# A minibinder against a HepT-like protein

The target is a HepT-like domain-containing protein from Kuenenia.

Target sequence: MASSLPARCGTTRGTQADRKNKEEWGEMDKGKFTVLKADIDAQIREIENIYAKLEERRQEENRPTGIESIAYQLHNLYCAFEDLFKIVANTFENNIPNKASYHVELLKRMAISIEGIRPSLMSQESYALLENLRSFRHLFRHAYSYELGARKVRIVIEDSSKRKDIYRKDINTFLDSFLC

Starting binder: NSFLRRRAENLLEDLRLLAEAGRYSESFAEDIAELLRAMEEDDEEGMEEMIDAVLDADDEEDFQAVVERFQ

Modelled complex:
């Protein structure tokens, strides 16, 4: 779909591709898009702040207190992504005609295109990484920090650090789908 | 679906760790494993729903309700 357009704004408006995009996602009010973008950008800043803390604290990963600090920030990282997902869900998903889609878990919904309403927010690559982080948050909530084990924390931080830039590409692609 | 299988394996590993730590009973972890195995070959949607329900559970009462819901 996106690759079938030679240039996003360099093509004539009202082309076949432009009409198809509107039919798939519906028309979005310009004011609503402006608010959506501002809310997403603010939440991305929170996510980036947490990534910066993780990068800084990773230097201490060989100490028990460093592992605990990293684990805490990994929990916060998923909470911050979840808040991003809620912004998108609250913007688009209040009027979904098919209730089956409405009962799908929030992260999974972000990896699914909802026909006529919105494209997916997350690529499958981002979705897989975020599922690992979601699972870690559950473990963190139910374990004392000393029970988490350095091995588990190191696996999760390594995955998160390697691929942290992919979610920004996905979000940019998502936002661009509402422009010409 | 190798991604769904990997999610299930990771969940079961975490549940065993939590059961060993006394956060809830080992029989719960075994019940979840048995149910997920039963779904693995022909009920991927149910398997995914169960994993998500476990990940959203807050206490042992919620975990027990998950087992009852899927059995």
């Amino acid at each position: 779909m996106a690759s079938s357009l030679p240039a996003r704004c360099g093509t004539t408006r009202g082309t076949q591709a432009d009409r198809k995009n509107k039919e798939e996602w519906g028309e979005m009010d310009k004011g609503k898009f402006t608010v959506l973008k501002a809310d997403i950008d603010a939440q991305i800043r929170e996510i980036e702040n947490i990534y910066a803390k993780l990068e800084e604290r990773r230097q201490e990963e060989n100490r028990p207190t460093g592992i605990e600090s990293i684990a805490y920030q990994l929990h916060n990282l998923y909470c911050a992504f979840e808040d991003l997902f809620k912004i998108v869900a609250n913007t688009f998903e209040n009027n979904i005609p098919n209730k089956a889609s409405y009962h799908v878990e929030l992260l999974k919904r972000m990896a699914i295109s909802i026909e006529g309403i919105r494209p997916s927010l997350m690529s499958q690559e981002s979705y897989a990484l975020l599922e690992n982080l979601r699972s870690f948050r559950h473990l963190f909530r139910h374990a004392y920090s000393y029970e988490l084990g350095a091995r588990k924390v190191r696996i999760v931080i390594e995955d998160s650090s390697k691929r942290k830039d992919i979610y920004r590409k996905d979000i940019n692609t998502f936002l661009d789908s509402f422009l010409c | 679906n190798s991604f769904l299988r990997r999610r299930a394996e990771n969940l079961l590993e975490d549940l065993r760790l939590l059961a060993e730590a006394g956060r809830y009973s080992e029989s719960f972890a075994e019940d979840i494993a048995e149910l997920l195995r039963a779904m693995e070959e022909d009920d991927e949607e149910g398997m995914e729903e169960m994993i998500d329900a476990v990940l959203d559970a807050d206490d042992e009462e919620d975990f027990q309700a998950v087992v009852e819901r899927f059995q």

All structures here are predicted, and every verdict on binding is computed from their interfaces rather than measured.

## Helix 1 and the histidine patch

In the first trial, introduce Arg6Phe/Met39Leu and what you get is a decline in predicted binding. The binder's Arg6, in helix 1, has no steady target contact, and phenylalanine only grazes the target's Ala128. Position 39, in helix 2, makes no lasting contact with either side chain. Elsewhere, the binder's Arg23 loses its hydrogen bond to the target's Tyr144, though neither swap can be singled out as the cause. The starting design remains the current lead.

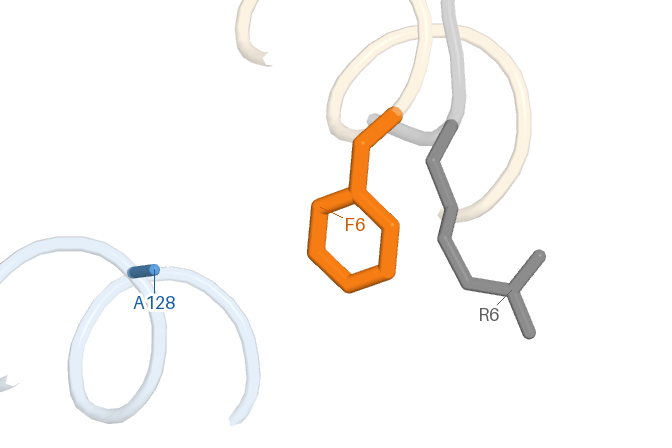
Arg6Phe beside the target's Ala128, with the old side chain gray, the new one orange and target residues blue. Throughout, dashed lines are the polar contacts of just the one model drawn; the discussion ignores those that don't recur across predictions.

Relative to the current lead, Asp31Ala/Phe63Tyr makes the modelled interaction stronger. In binder helix 4, Phe63 rests against the target's His142. Tyrosine keeps that contact and also packs against and hydrogen-bonds to the target's His138. An aromatic ring with a hydroxyl plausibly suits histidines, which offer both flat faces and polar nitrogens. Position 31, in helix 2, stays off the interface but may contribute indirectly. Both swaps are carried forward.

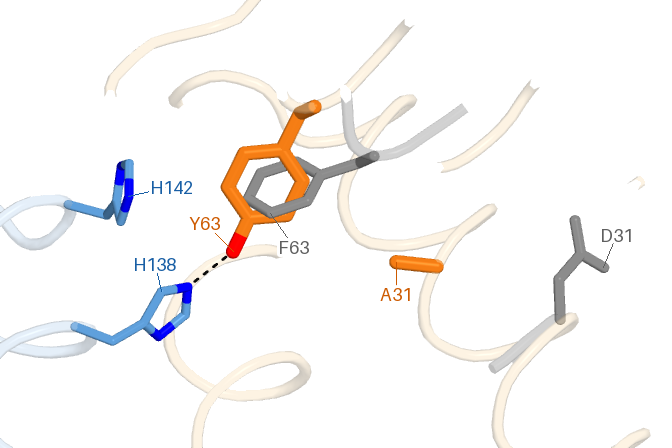
Phe63Tyr and Asp31Ala, with the target's His138 and His142.

The Asp14Leu/Leu18Gln change seems to hurt predicted binding badly, leaving no reliable docked arrangement. In the current lead's helix 1, Asp14 lies against the target's Leu139 and forms a salt bridge with Lys152, while Leu18 nestles among the target's Leu139, His142 and Ala143. The swaps remove a paired charge and put a polar amide on a largely nonpolar patch. Either could be costly, and neither is kept.

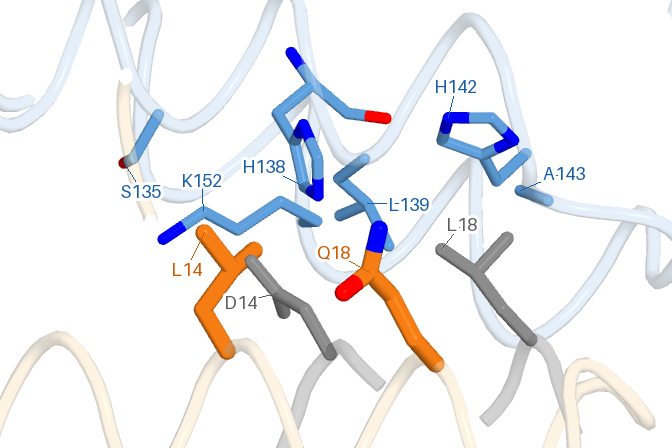
Asp14Leu and Leu18Gln, with target residues including Leu139, His142, Ala143 and Lys152.

Arg6Phe/Glu34Leu appears to boost binding in the prediction. The binder's Phe6 now brushes the target's Asn132, where arginine had no steady partner, and position 34 in helix 2 remains out of contact. The binder's Asp14 also regains a hydrogen bond to the target's Ser135. These modest changes explain little, and since Arg6Phe also featured in a weaker design, it cannot take the credit alone. The pair joins the current lead.

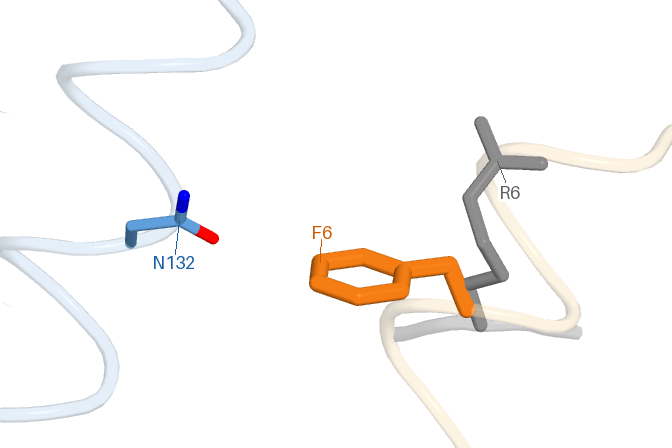
Arg6Phe next to the target's Asn132.

## The loops and helix 3

Next comes the binder carrying Ala57His/Asp58Glu, which is predicted to underperform the current lead by a wide margin and finds no convincing placement. In the loop after binder helix 3, the backbone of Ala57 hydrogen-bonds to the target's His142, and Asp58 pairs with the target's Arg141. Glutamate preserves the charge, so a bulkier residue at 57 or a longer reach at 58 may be the trouble. Both swaps are dropped.

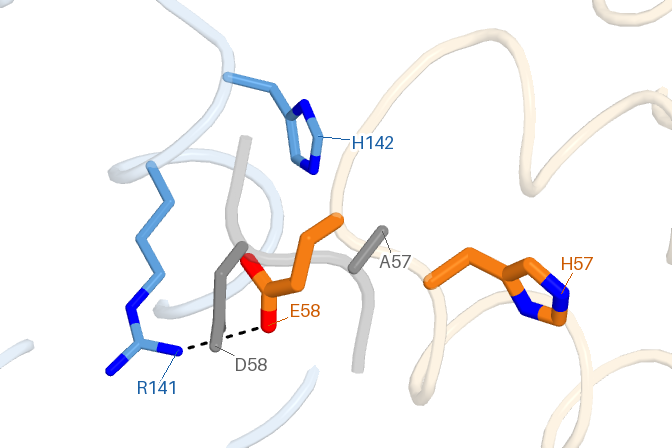
Ala57His and Asp58Glu, with the target's Arg141 and His142.

Introduce Arg23Lys/Asp52Met and the result is a steep fall in predicted binding, with no dependable model of the complex. The binder's Arg23, in the loop after helix 1, bonds backbone to backbone with the target's His142 and lies along His142, Ala143 and Tyr144. Asp52, in binder helix 3, forms a salt bridge with the target's Arg134, although it also sits near the target's acidic Glu105 and Glu131. Methionine would relieve that repulsion but forfeit the bridge, and lysine lacks arginine's flat guanidinium group. The current lead stands.

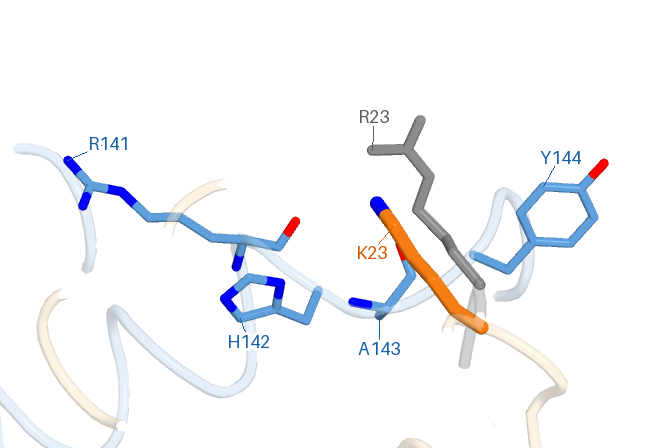
Arg23Lys laid onto the earlier design's pose, with the target's Arg141, His142, Ala143 and Tyr144.

Compared with the current lead, Glu48Arg/Tyr63Phe makes the computed interaction far weaker, and the binder's placement becomes uncertain. Glu48, in binder helix 3, pairs with the target's Lys108, so arginine would turn attraction into repulsion. The binder's Tyr63, packed against the target's His138 and His142, loses its hydroxyl. Phe63 docked adequately in the starting design, which casts suspicion on the charge reversal without proving it. Neither swap is retained.

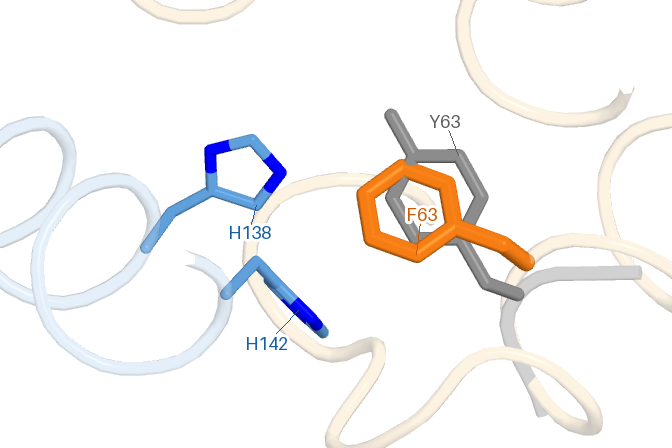
Tyr63Phe laid onto the earlier design's pose, with the target's His138 and His142.

The Phe6Arg/Leu55Glu change seems to do severe harm to predicted binding, and no trustworthy pose emerges. The binder's Phe6 has only a glancing contact with the target's Asn132, and earlier designs docked with arginine there. Leu55, in binder helix 3, packs against the target's Arg134 and His138. Glutamate might look like a partner for that arginine, but the likelier reading is that this spot needs a nonpolar surface. The pair is set aside.

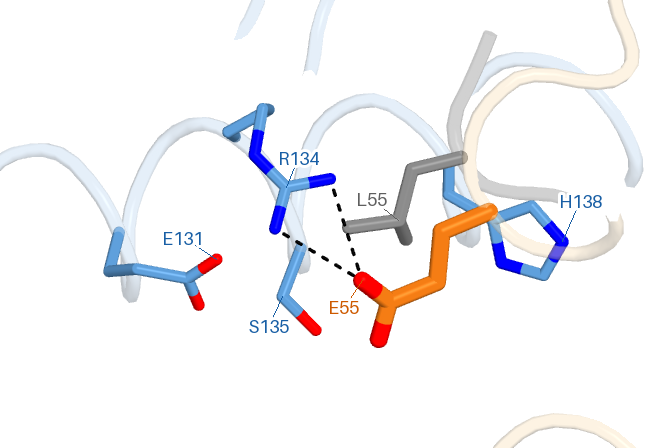
Leu55Glu, with the target's Glu131, Arg134, Ser135 and His138.

## Helix 1 and its neighbors

In the model, Arg7Gln/Tyr24His appears to compromise binding. Arg7, in binder helix 1, packs against the target's Glu131 and forms a salt bridge with it, despite the like charge of the target's Arg134 nearby. Glutamine offers Glu131 only a hydrogen bond. In the binder loop, Tyr24 leans on the target's His142, a contact histidine does not sustain. Both positions give something up, and a new salt bridge from the binder's Asp52 to the target's Lys108 evidently does not compensate. The current lead is unchanged.

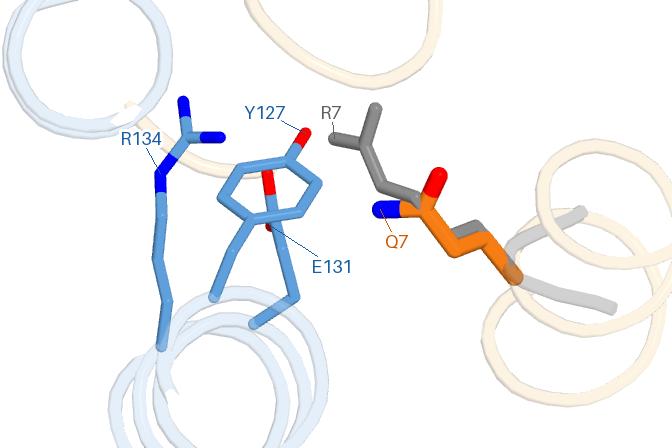
Arg7Gln, with the target's Tyr127, Glu131 and Arg134.

The binder carrying Leu15Pro/Asp52Glu falls far short of the current lead in predicted binding and has no well-defined pose. Its Leu15 only skims the target's His138, but proline in the middle of helix 1 may distort a helix that bears many contacts. At binder position 52, glutamate keeps the charge that pairs with the target's Arg134, yet could reach closer to the target's Glu105 and Glu131. The two effects cannot be separated, and both swaps are discarded.

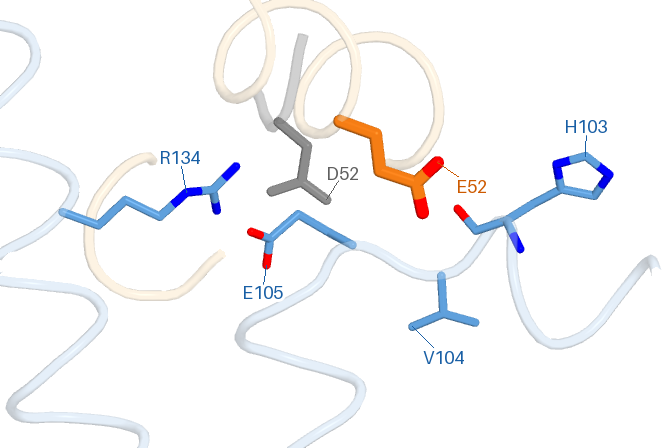
Asp52Glu laid onto the earlier design's pose, with the target's His103, Val104, Glu105 and Arg134.

Introduce Leu12Ile and you get an improvement in predicted binding. Neither side chain at this helix 1 position steadily touches the target. Around the target's His142, however, the binder's Tyr63 gains a hydrogen bond while its Phe28 loses a packing contact. Isoleucine may subtly alter how the binder's helices sit together, although the contacts do not establish this. The swap enters the current lead.

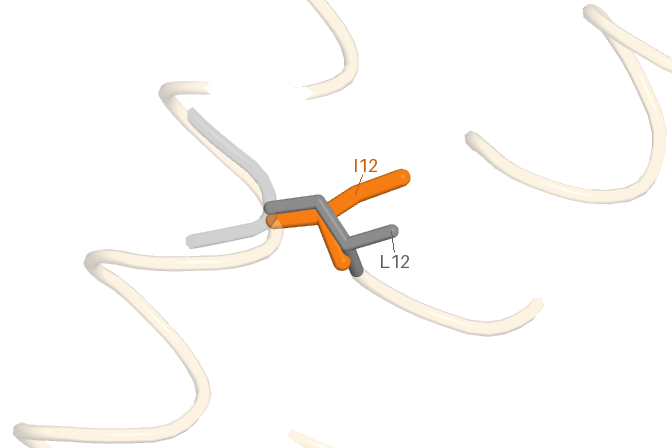
Leu12Ile, with no target residue close enough to be drawn.

Against the current lead, Arg23Gln/Val54His makes the modelled interaction much weaker. In the binder loop, glutamine keeps arginine's hydrogen bond to the backbone of the target's His142 and its packing on Tyr144. In binder helix 3, position 54 goes from grazing the target's His138 to forming a backbone hydrogen bond with it. The contacts therefore do not account for the decline. Neither swap is adopted.

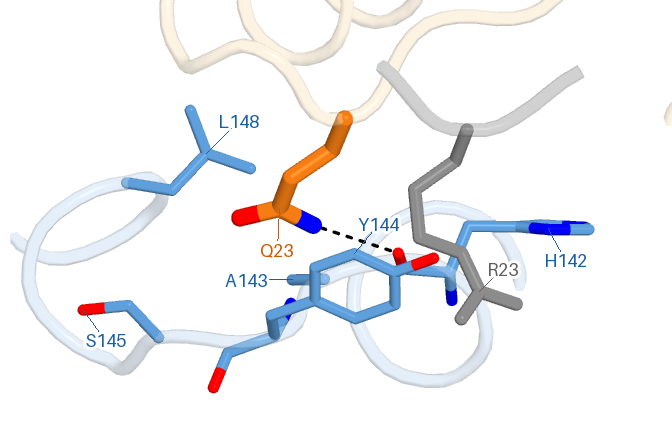
Arg23Gln, with the target's His142, Ala143, Tyr144, Ser145 and Leu148.

## The first helical turns and position 57

The Arg7Glu/Ala57Pro change seems to hurt greatly, and the prediction settles on no credible complex. Glutamate at binder position 7 would face the target's Glu131 with a like charge in place of a salt bridge. Proline removes the backbone NH and restricts the loop where the binder's Ala57 bonds to the target's His142. Either could explain the loss, and the current lead stays.

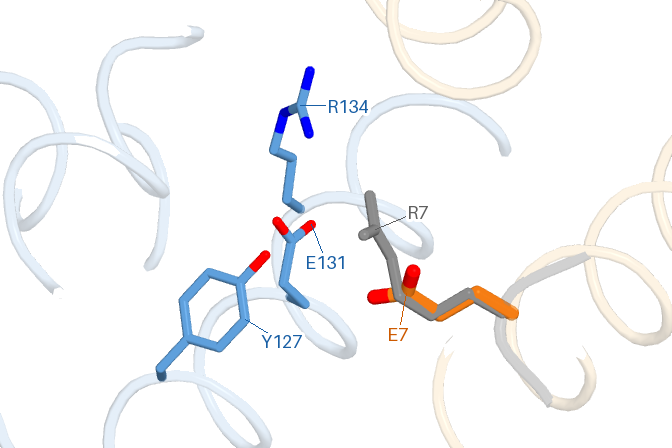
Arg7Glu laid onto the earlier design's pose, with the target's Tyr127, Glu131 and Arg134.

Phe3Val appears to compromise predicted binding severely. At the start of binder helix 1, Phe3 spreads across the target's Tyr127, Ala128 and Glu131, whereas valine holds none of them. The binder's Asn10 also loses its hydrogen bonds to the target's Ser135 and Lys152, and its Tyr63 the bond to His142. This single swap suggests that the ring anchors the helix and helps align distant contacts. Phe3 stays.

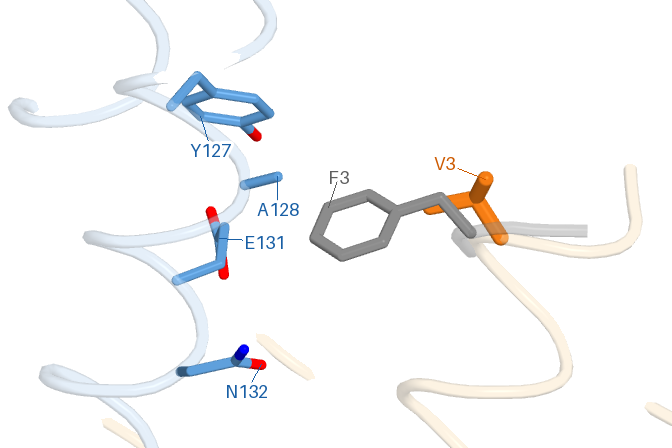
Phe3Val, with the target's Tyr127, Ala128, Glu131 and Asn132.

The binder carrying Ala57Arg trails the current lead by a long way in computed binding. The loop's backbone hydrogen bond to the target's His142 gives way to a faint touch. Histidine and proline here also accompanied large declines, but this trial isolates the position, suggesting that a small residue lets the backbone approach the target. Alanine is kept.

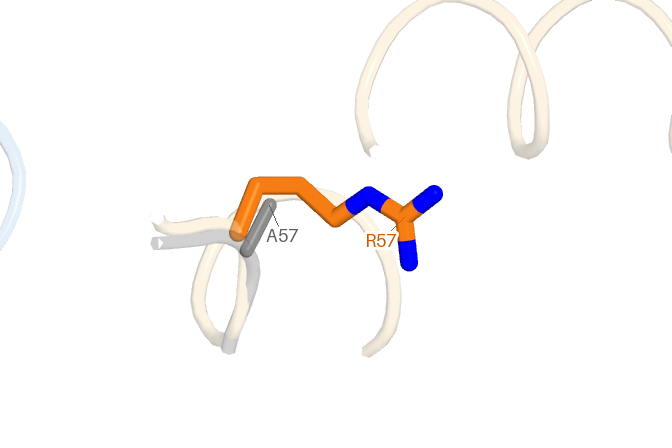
Ala57Arg, with no target residue close enough to be drawn.

Introduce Phe3Leu/Glu13Asn and predicted binding declines. Leucine at binder position 3 still packs against the target's Tyr127 and Ala128 but no longer against Glu131. Further along helix 1, asparagine gives up Glu13's salt bridges to the target's Arg151 and Lys152. Either loss may contribute. The setback is milder than with valine, consistent with leucine filling more of the ring's place. The pair is not carried forward.

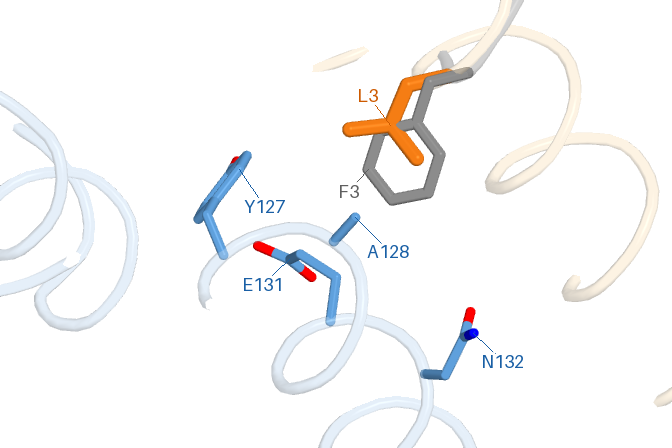
Phe3Leu, with the target's Tyr127, Ala128, Glu131 and Asn132.

## The interface as a whole

The best design overall carries Arg6Phe/Leu12Ile/Asp31Ala/Glu34Leu/Phe63Tyr. It is predicted to bind far better than the starting design, with a confidently modelled interface.

Final binder: NSFLRFRAENLIEDLRLLAEAGRYSESFAEAIALLLRAMEEDDEEGMEEMIDAVLDADDEEDYQAVVERFQ

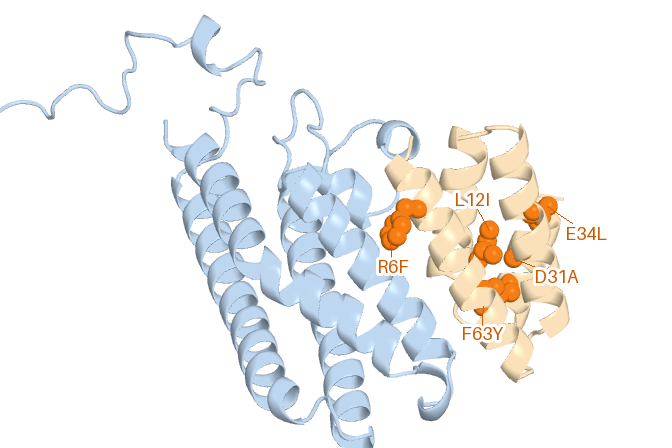
The whole final complex, with the target pale blue, the binder pale orange and the side chains that differ from the start as orange spheres.

The predictions most clearly favor a large nonpolar side chain at binder position 3, with phenylalanine the best of those tried, and a small alanine at 57, whose backbone bonds to the target's His142. Single swaps support both, and also favor isoleucine at 12, away from the interface.

On the less direct evidence of paired swaps, they favor tyrosine at binder position 63 against the target's His138 and His142, leucines at 18 and 55 for packing, and arginine at 23 beside the target's Tyr144. They also favor complementary charges: the binder's Arg7 facing the target's Glu131, Glu13 and Asp14 facing the Arg151 and Lys152 patch, Glu48 facing Lys108, Asp52 facing Arg134, and Asp58 facing Arg141.

The predictions argue against shrinking position 3, enlarging position 57, reversing paired charges, making the packing leucines polar, or placing proline in helix 1 or the loop after helix 3.